Interviewer: The target is ribosome-binding factor A from Chloroherpeton thalassium: MSIRTERVAELIQRELSGIFEKELPRSGVLTTIVGVKITPDLSIARVYVSILGSKEMGASVMAHIQKENKHFRKLLSSKIRHQFKRMPSLEFYQDDLFDQAAHINELIRKANEASSPTPKPDDEA

The starting nanobody, numbered sequentially along its chain, is: QVQLQESGGGLVQPGGSLRLSCAASGFTEEPFIESWVRQAPGEGREWVSFIIVINGNTYYADSVKGRFTIARDNVKNTLYLLMDSLKSDDTAVYYCAKIYPISPTVATMYWGQGTQVTVSS

Predicted structure:
């Protein structure tokens, strides 16, 4: 990937992460943008997403992302369209880099669902 | 500007050892996960090891279990991969990759530039 396409991919990843933060429903999973790859002609941005948590909820979040593709592209366009002759299409893929860590996803999800502070009795006691 | 910078790669004979380092700068938050990922020539990316920062638990791919050790130095903000008993199959570019929170439910991954490890006789 060229220096120009790398810089564009980094920009898309940064802005889209902020859009995800504001737009995705709270679901008890951690949605991570792993990376973005953009075609040399800047026509397609391939966004790789890892979802840490239960498989069922992860599939639901991924389906939501796919359904809202055009909405995310519109929001992204409002932030970065001036960088392009034509705004790239978005393609979302689920990345399975951390599949072996499914039990870790559950631990993270459980910690995120705890709304009240619970001091650990064996730390600093 | 946020940055991850790997170092410590090189050429080593089979059975040898290396220590990789990853220095993080410009980050204001602690990561959720710190990891090493490798990519051999002509291959896809392969997960090697990671730490869950909140509890310090470490995990390893089966192909490196017992030979590699991931460690974190919180004072220096540096992640390490100690590689022992290296094999030719370990030849790859090794990347530091860390998952940083945007919110409790959204995160993004940062990657370093990679460091080459070559194991050959």

All structures and outcomes here are computed predictions, not measurements.

What do p.Ile102Thr and p.Thr105Ile do in the binder's CDR3?

Designer: Ile102 rests against target Ser17 and Glu21, while Thr105 shares a backbone hydrogen bond with target Thr31. The variant ranks far worse and has no reliable pose. Lost nonpolar contact at 102 may contribute.

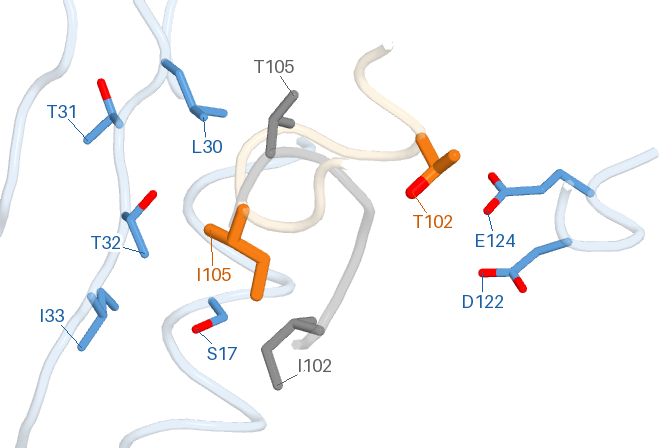
Mutations p.Ile102Thr and p.Thr105Ile, with old side chains gray, new ones orange and target residues, including Ser17 and Thr31, blue. These views use one predicted model apiece and draw its polar contacts as dashes; the text counts only contacts that most of the models share.

Interviewer: And p.Thr105Gln with p.Ala107Gln?

Designer: Both original backbones bond to target Thr31; Ala107 also bonds to target Ile33 and touches Leu30 and Thr32. This ranks far worse, leaving the placement uncertain. Glutamine may be too long where the backbones meet.

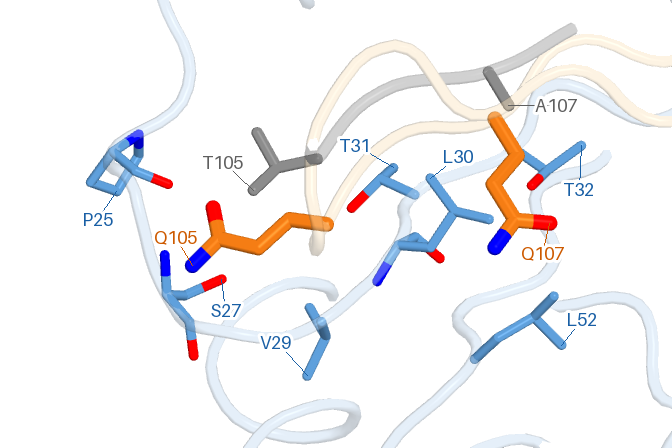
Mutations p.Thr105Gln and p.Ala107Gln, overlaid on the earlier pose near target Leu30 to Thr32.

Interviewer: What about p.Phe50Tyr and p.Ala107Tyr?

Designer: Phe50, in CDR2, touches target Ala101 and Ile104, and Ala107 lies against the target's strand. The ranking is far worse, without a credible pose. I suspect a ring at 107 obstructs backbone pairing.

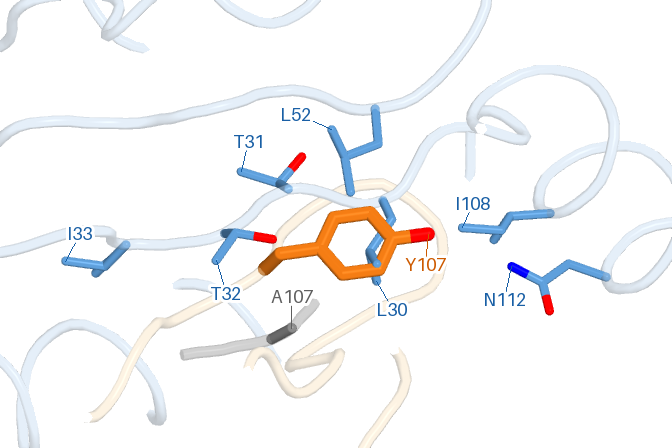
Mutation p.Ala107Tyr, overlaid on the earlier pose near target Leu30 to Ile33.

Interviewer: How about p.Phe50Asn with p.Thr105Ile?

Designer: Phe50 covers target Ile104, and Thr105 pairs with target Thr31. Together the mutations rank far worse. No dependable complex emerges; small, polar asparagine probably covers that greasy surface poorly.

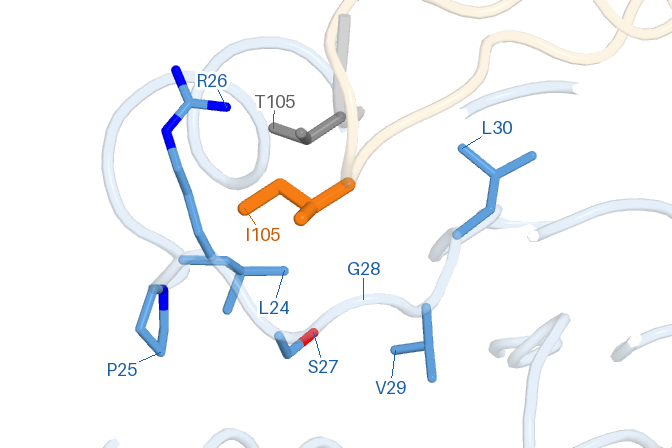
Mutation p.Thr105Ile beside target Leu24 to Leu30.

Interviewer: And p.Ile52Leu with p.Met109Val?

Designer: Ile52, in CDR2, touches target Ile104. Met109, in CDR3, contacts target Val34 and Phe98, its backbone bonding to Gln13 and Ile33. The pair ranks worse, with an unresolved pose. Valine may lack methionine's reach.

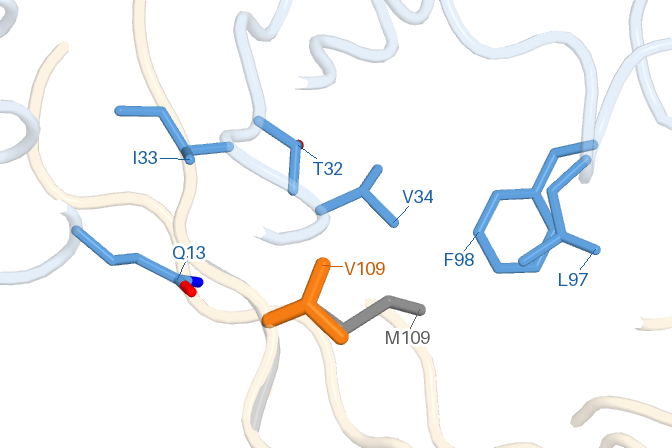
Mutation p.Met109Val, overlaid on the earlier pose near target Val34 and Phe98.

Interviewer: What happens with p.Phe32Met and p.Pro101Leu?

Designer: Phe32, in CDR1, touches target Leu30; Pro101, in CDR3, has no consistent partner. This ranks better and becomes the working design. Leu101 now covers target Leu30, Met32 meets target Ile108 and Ala111, and binder Ile33 also reaches Ile108. Covering both strand and helix with nonpolar groups plausibly helps.

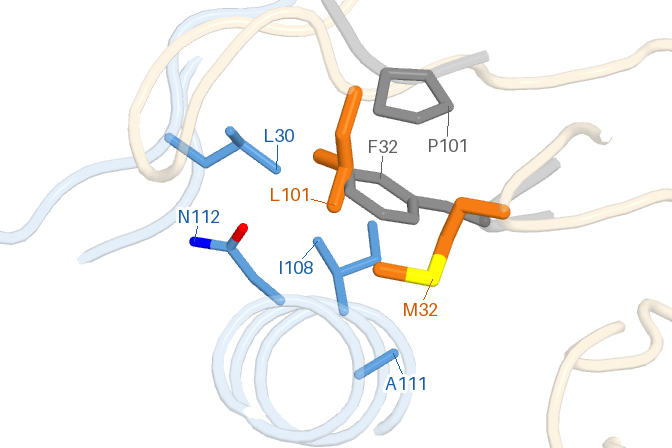
Mutations p.Phe32Met and p.Pro101Leu with target Leu30, Ile108 and Ala111.

Interviewer: From there, what of p.Met32Phe, p.Phe50Trp and p.Thr105Tyr?

Designer: Met32 touches target Ile108 and Ala111, Phe50 touches target Ile104 and Leu107, and Thr105 pairs with target Thr31. The trio ranks better and is carried forward. Phe32 keeps methionine's partners, Trp50 meets target His103 and Ile104, and Tyr105 adds contact with target Arg26. Broader aromatic surfaces may help, though no single mutation can take the credit.

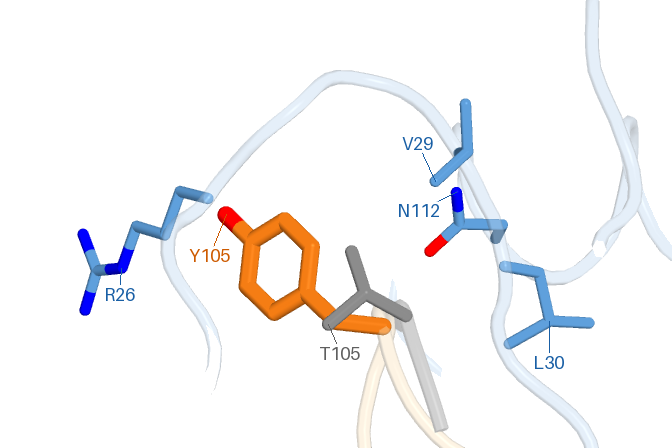
Mutation p.Thr105Tyr near target Arg26 and Val29.

Interviewer: Then p.Trp50Tyr and p.Tyr105Gly?

Designer: Trp50 sits on target His103 and Ile104, Tyr105 on target Arg26. This step ranks worse. Tyr50 hydrogen-bonds to target His103 and touches Ile104 and Leu107, while Gly105 keeps the backbone bond but loses Arg26. A smaller ring at 50 or a floppier loop could be responsible.

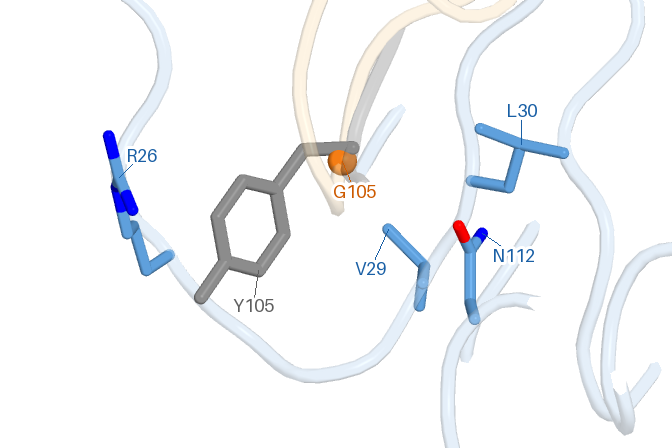
Mutation p.Tyr105Gly near target Arg26 and Val29.

Interviewer: What about p.Phe32Met with p.Ala107Tyr?

Designer: Phe32 contacts target Ile108 and Ala111; Ala107 contacts target Leu30 and Thr32. The result ranks far worse and cannot be placed confidently. Met32 is tolerated earlier, so crowding at 107 seems the likelier cause.

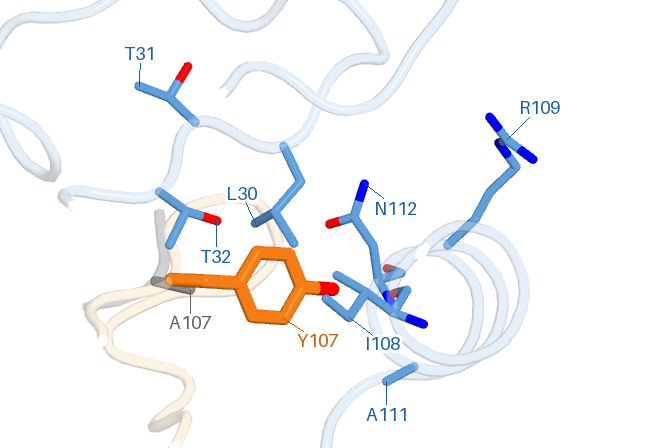
Mutation p.Ala107Tyr, overlaid on the earlier pose near target Leu30, Thr32 and Ile108.

Interviewer: And p.Leu101Phe, p.Val106Ile and p.Thr108His, all in CDR3?

Designer: Leu101 touches target Leu30, Val106 touches target Phe20 and Glu21, and Thr108 hydrogen-bonds to target Gln13. These rank far worse, with no trustworthy pose. Three enlargements may overfill a closely fitted stretch.

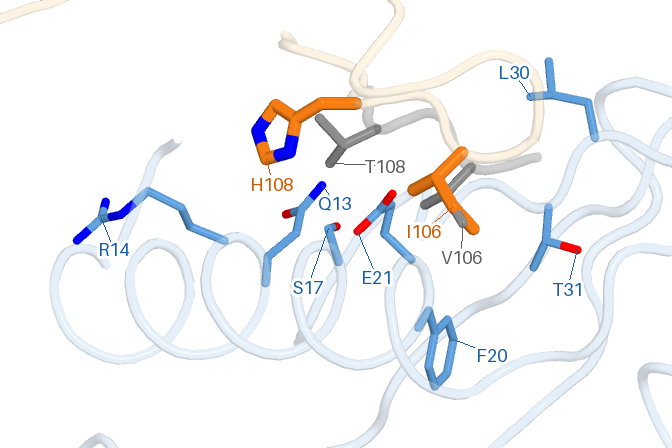
Mutations p.Val106Ile and p.Thr108His with target Gln13, Phe20 and Glu21.

Interviewer: How do p.Phe32Tyr and p.Ala107Arg fare?

Designer: Phe32 lies on target Ile108 and Ala111, and Ala107 pairs with target Thr31 and Ile33. They rank far worse. The binder shifts: Tyr32 hydrogen-bonds to target Asp95 and Gln100, and Arg107 leaves the strand for target His103. Arginine probably cannot fit alanine's space.

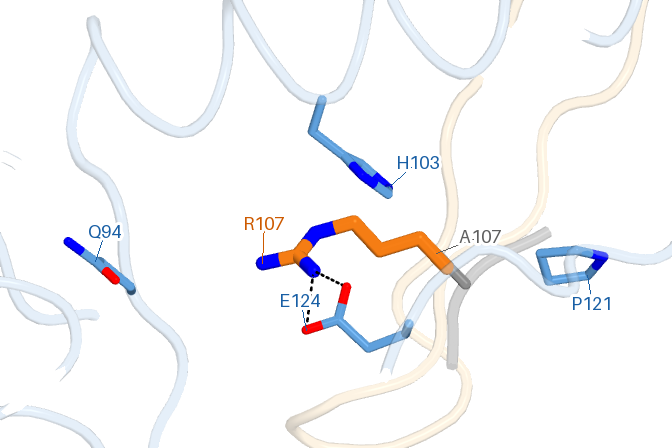
Mutation p.Ala107Arg near target His103, with the old binder overlaid on the new pose.

Interviewer: What of p.Ala107Val and p.Tyr110Lys?

Designer: Ala107 nestles against target Leu30 and Thr32, while Tyr110, in CDR3, only grazes target Glu10, Gln13 and Arg14. The variant ranks far worse, its pose uncertain. Even valine may be too bulky, although lysine near target Arg14 could also hurt.

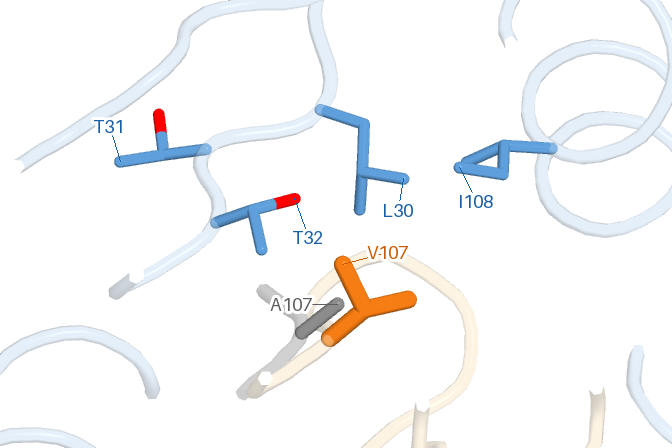
Mutation p.Ala107Val, overlaid on the earlier pose near target Leu30 and Thr32.

Interviewer: And p.Glu29Arg with p.Phe32Trp in CDR1?

Designer: Glu29 has no lasting contact; Phe32 touches target Ile108 and Ala111. This pair ranks better and joins the working design. Arg29 forms a salt bridge with target Asp122, and Trp32 spans target Leu30, Ile108 and Asn112. A few contacts elsewhere disappear, but the larger ring, the charge reversal or both may outweigh that.

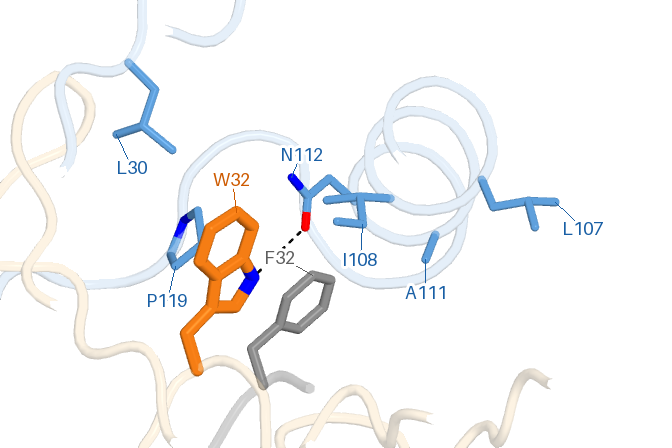
Mutation p.Phe32Trp among target Leu30, Ile108 and Asn112.

Interviewer: What follows from p.Arg29Lys and p.Tyr105Thr?

Designer: Arg29 pairs with target Asp122, and Tyr105 leans on target Arg26. The ranking is about level, so the working design stays. Both contacts vanish, but Thr105 keeps its backbone bond and binder Thr108 gains a hydrogen bond to target Ser17. Neither lost contact appears essential.

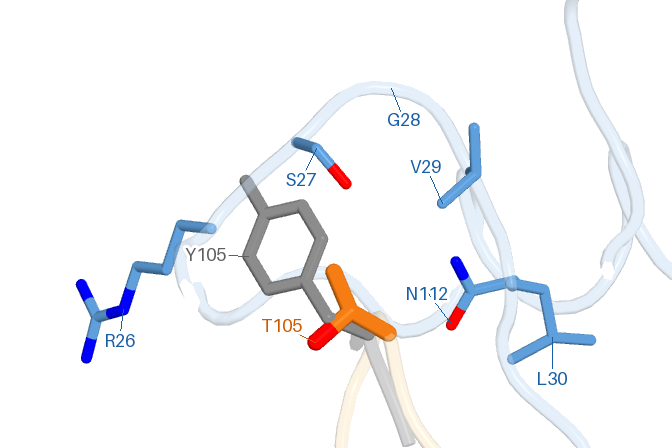
Mutation p.Tyr105Thr beside target Arg26 to Leu30.

Interviewer: How about p.Trp32Leu and p.Met109Ile?

Designer: Trp32 bridges target Leu30 and Ile108; Met109 touches target Val34 and Leu97. This ranks far worse, with no convincing placement. Leucine offers less surface, and isoleucine, branched near the backbone like valine, may fit poorly at 109.

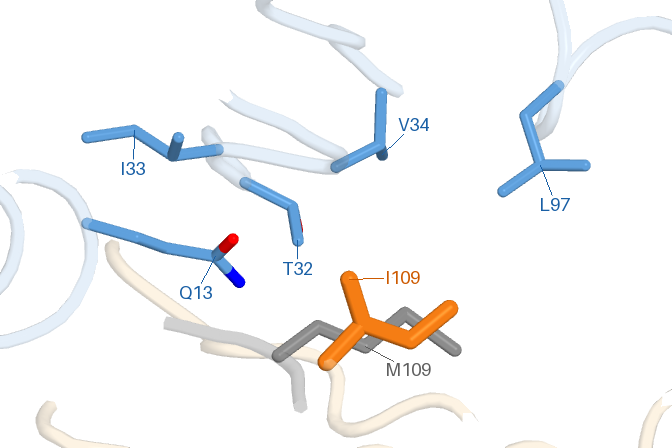
Mutation p.Met109Ile with target Gln13, Val34 and Leu97.

Interviewer: And p.Arg29Tyr with p.Val106Gln?

Designer: Arg29 meets target Asp122, while Val106 sits against target Phe20 and Glu21. The combination ranks far worse and lacks a reliable pose. Since the salt bridge seems dispensable, I suspect the longer, polar side chain at 106.

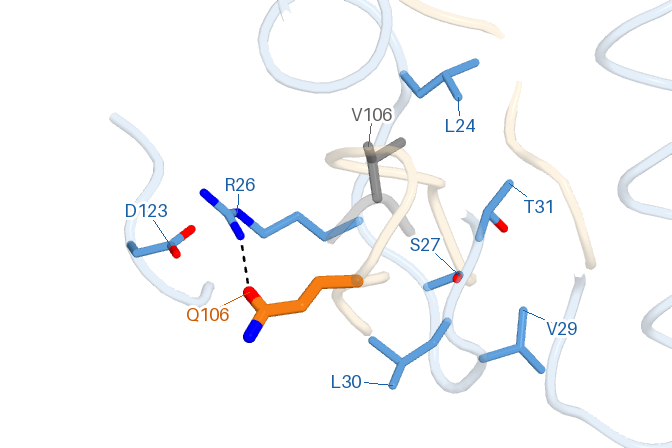
Mutation p.Val106Gln near target Leu24, Arg26 and Thr31.

Interviewer: What about p.Leu101Trp, p.Val106Ala and p.Ala107Met?

Designer: Leu101 and Ala107 share target Leu30, and Val106 touches target Phe20 and Glu21. The set ranks far worse. With the pose unresolved, contacts cannot say why, though methionine may crowd the strand.

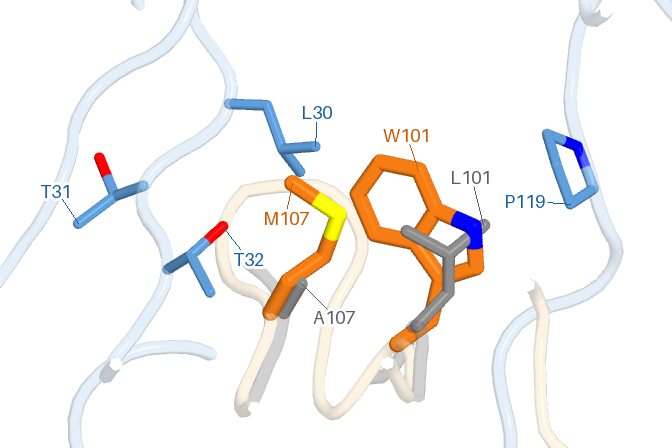
Mutations p.Leu101Trp and p.Ala107Met, overlaid on the earlier pose near target Leu30 and Thr32.

Interviewer: And p.Thr28Lys with p.Pro104Tyr?

Designer: Thr28, in CDR1, brushes target Glu124; Pro104, in CDR3, touches target Thr118. The ranking is essentially unchanged, and neither mutation is kept. Lys28 finds no stable partner, while Tyr104 rests on and hydrogen-bonds to target Arg26. Such loop contacts may add little.

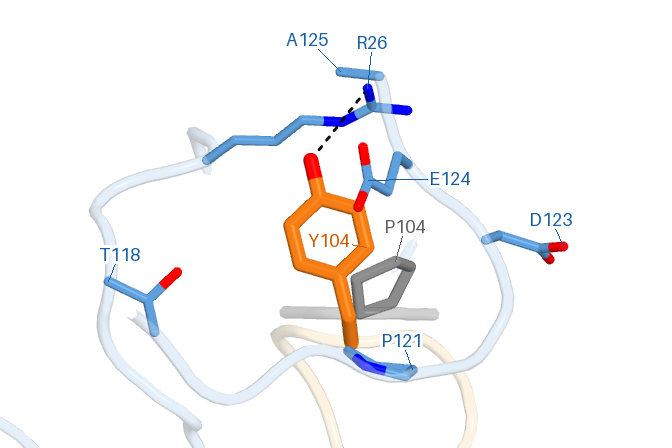
Mutation p.Pro104Tyr with target Arg26 and Thr118.

Interviewer: Which design ranks best overall?

Designer: The one carrying p.Glu29Arg, p.Phe32Trp, p.Phe50Trp, p.Pro101Leu and p.Thr105Tyr: QVQLQESGGGLVQPGGSLRLSCAASGFTREPWIESWVRQAPGEGREWVSWIIVINGNTYYADSVKGRFTIARDNVKNTLYLLMDSLKSDDTAVYYCAKIYLISPYVATMYWGQGTQVTVSS

It ranks far better than the start, with a moderately confident predicted interface.

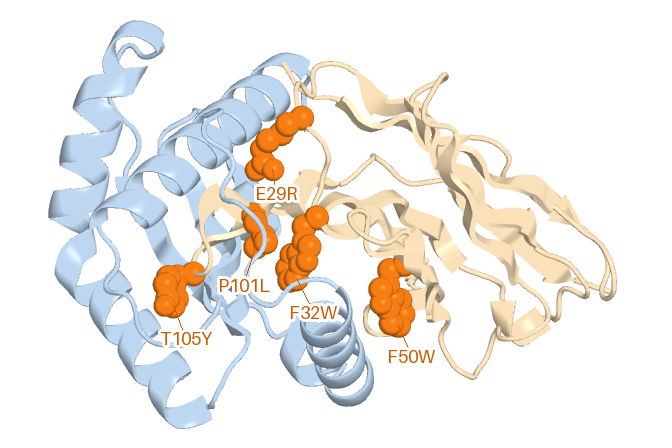
The final complex, with target pale blue, binder pale orange and side chains differing from the start as orange spheres.

Interviewer: What does this target want from a binder?

Designer: The predictions favor a CDR3 whose backbone at 105, 107 and 109 pairs with target Thr31 and Ile33. Around it, they favor large aromatics at binder 32 and 50 against the target helix bearing Ile104 and Ile108, and leucine at 101 over target Leu30. Framework Trp47 covers target Leu97 and Phe98, though it is never varied. Binder positions 28, 29 and 104 seem more permissive, and 105 accepts tyrosine or threonine.

Because the mutations come in groups, individual preferences remain inferences. Still, the predictions favor keeping the binder's compact Val106, tiny Ala107, hydrogen-bonding Thr108 and unbranched Met109, and avoiding polarity at 106, branching at 109 and, most consistently, anything larger than alanine at 107.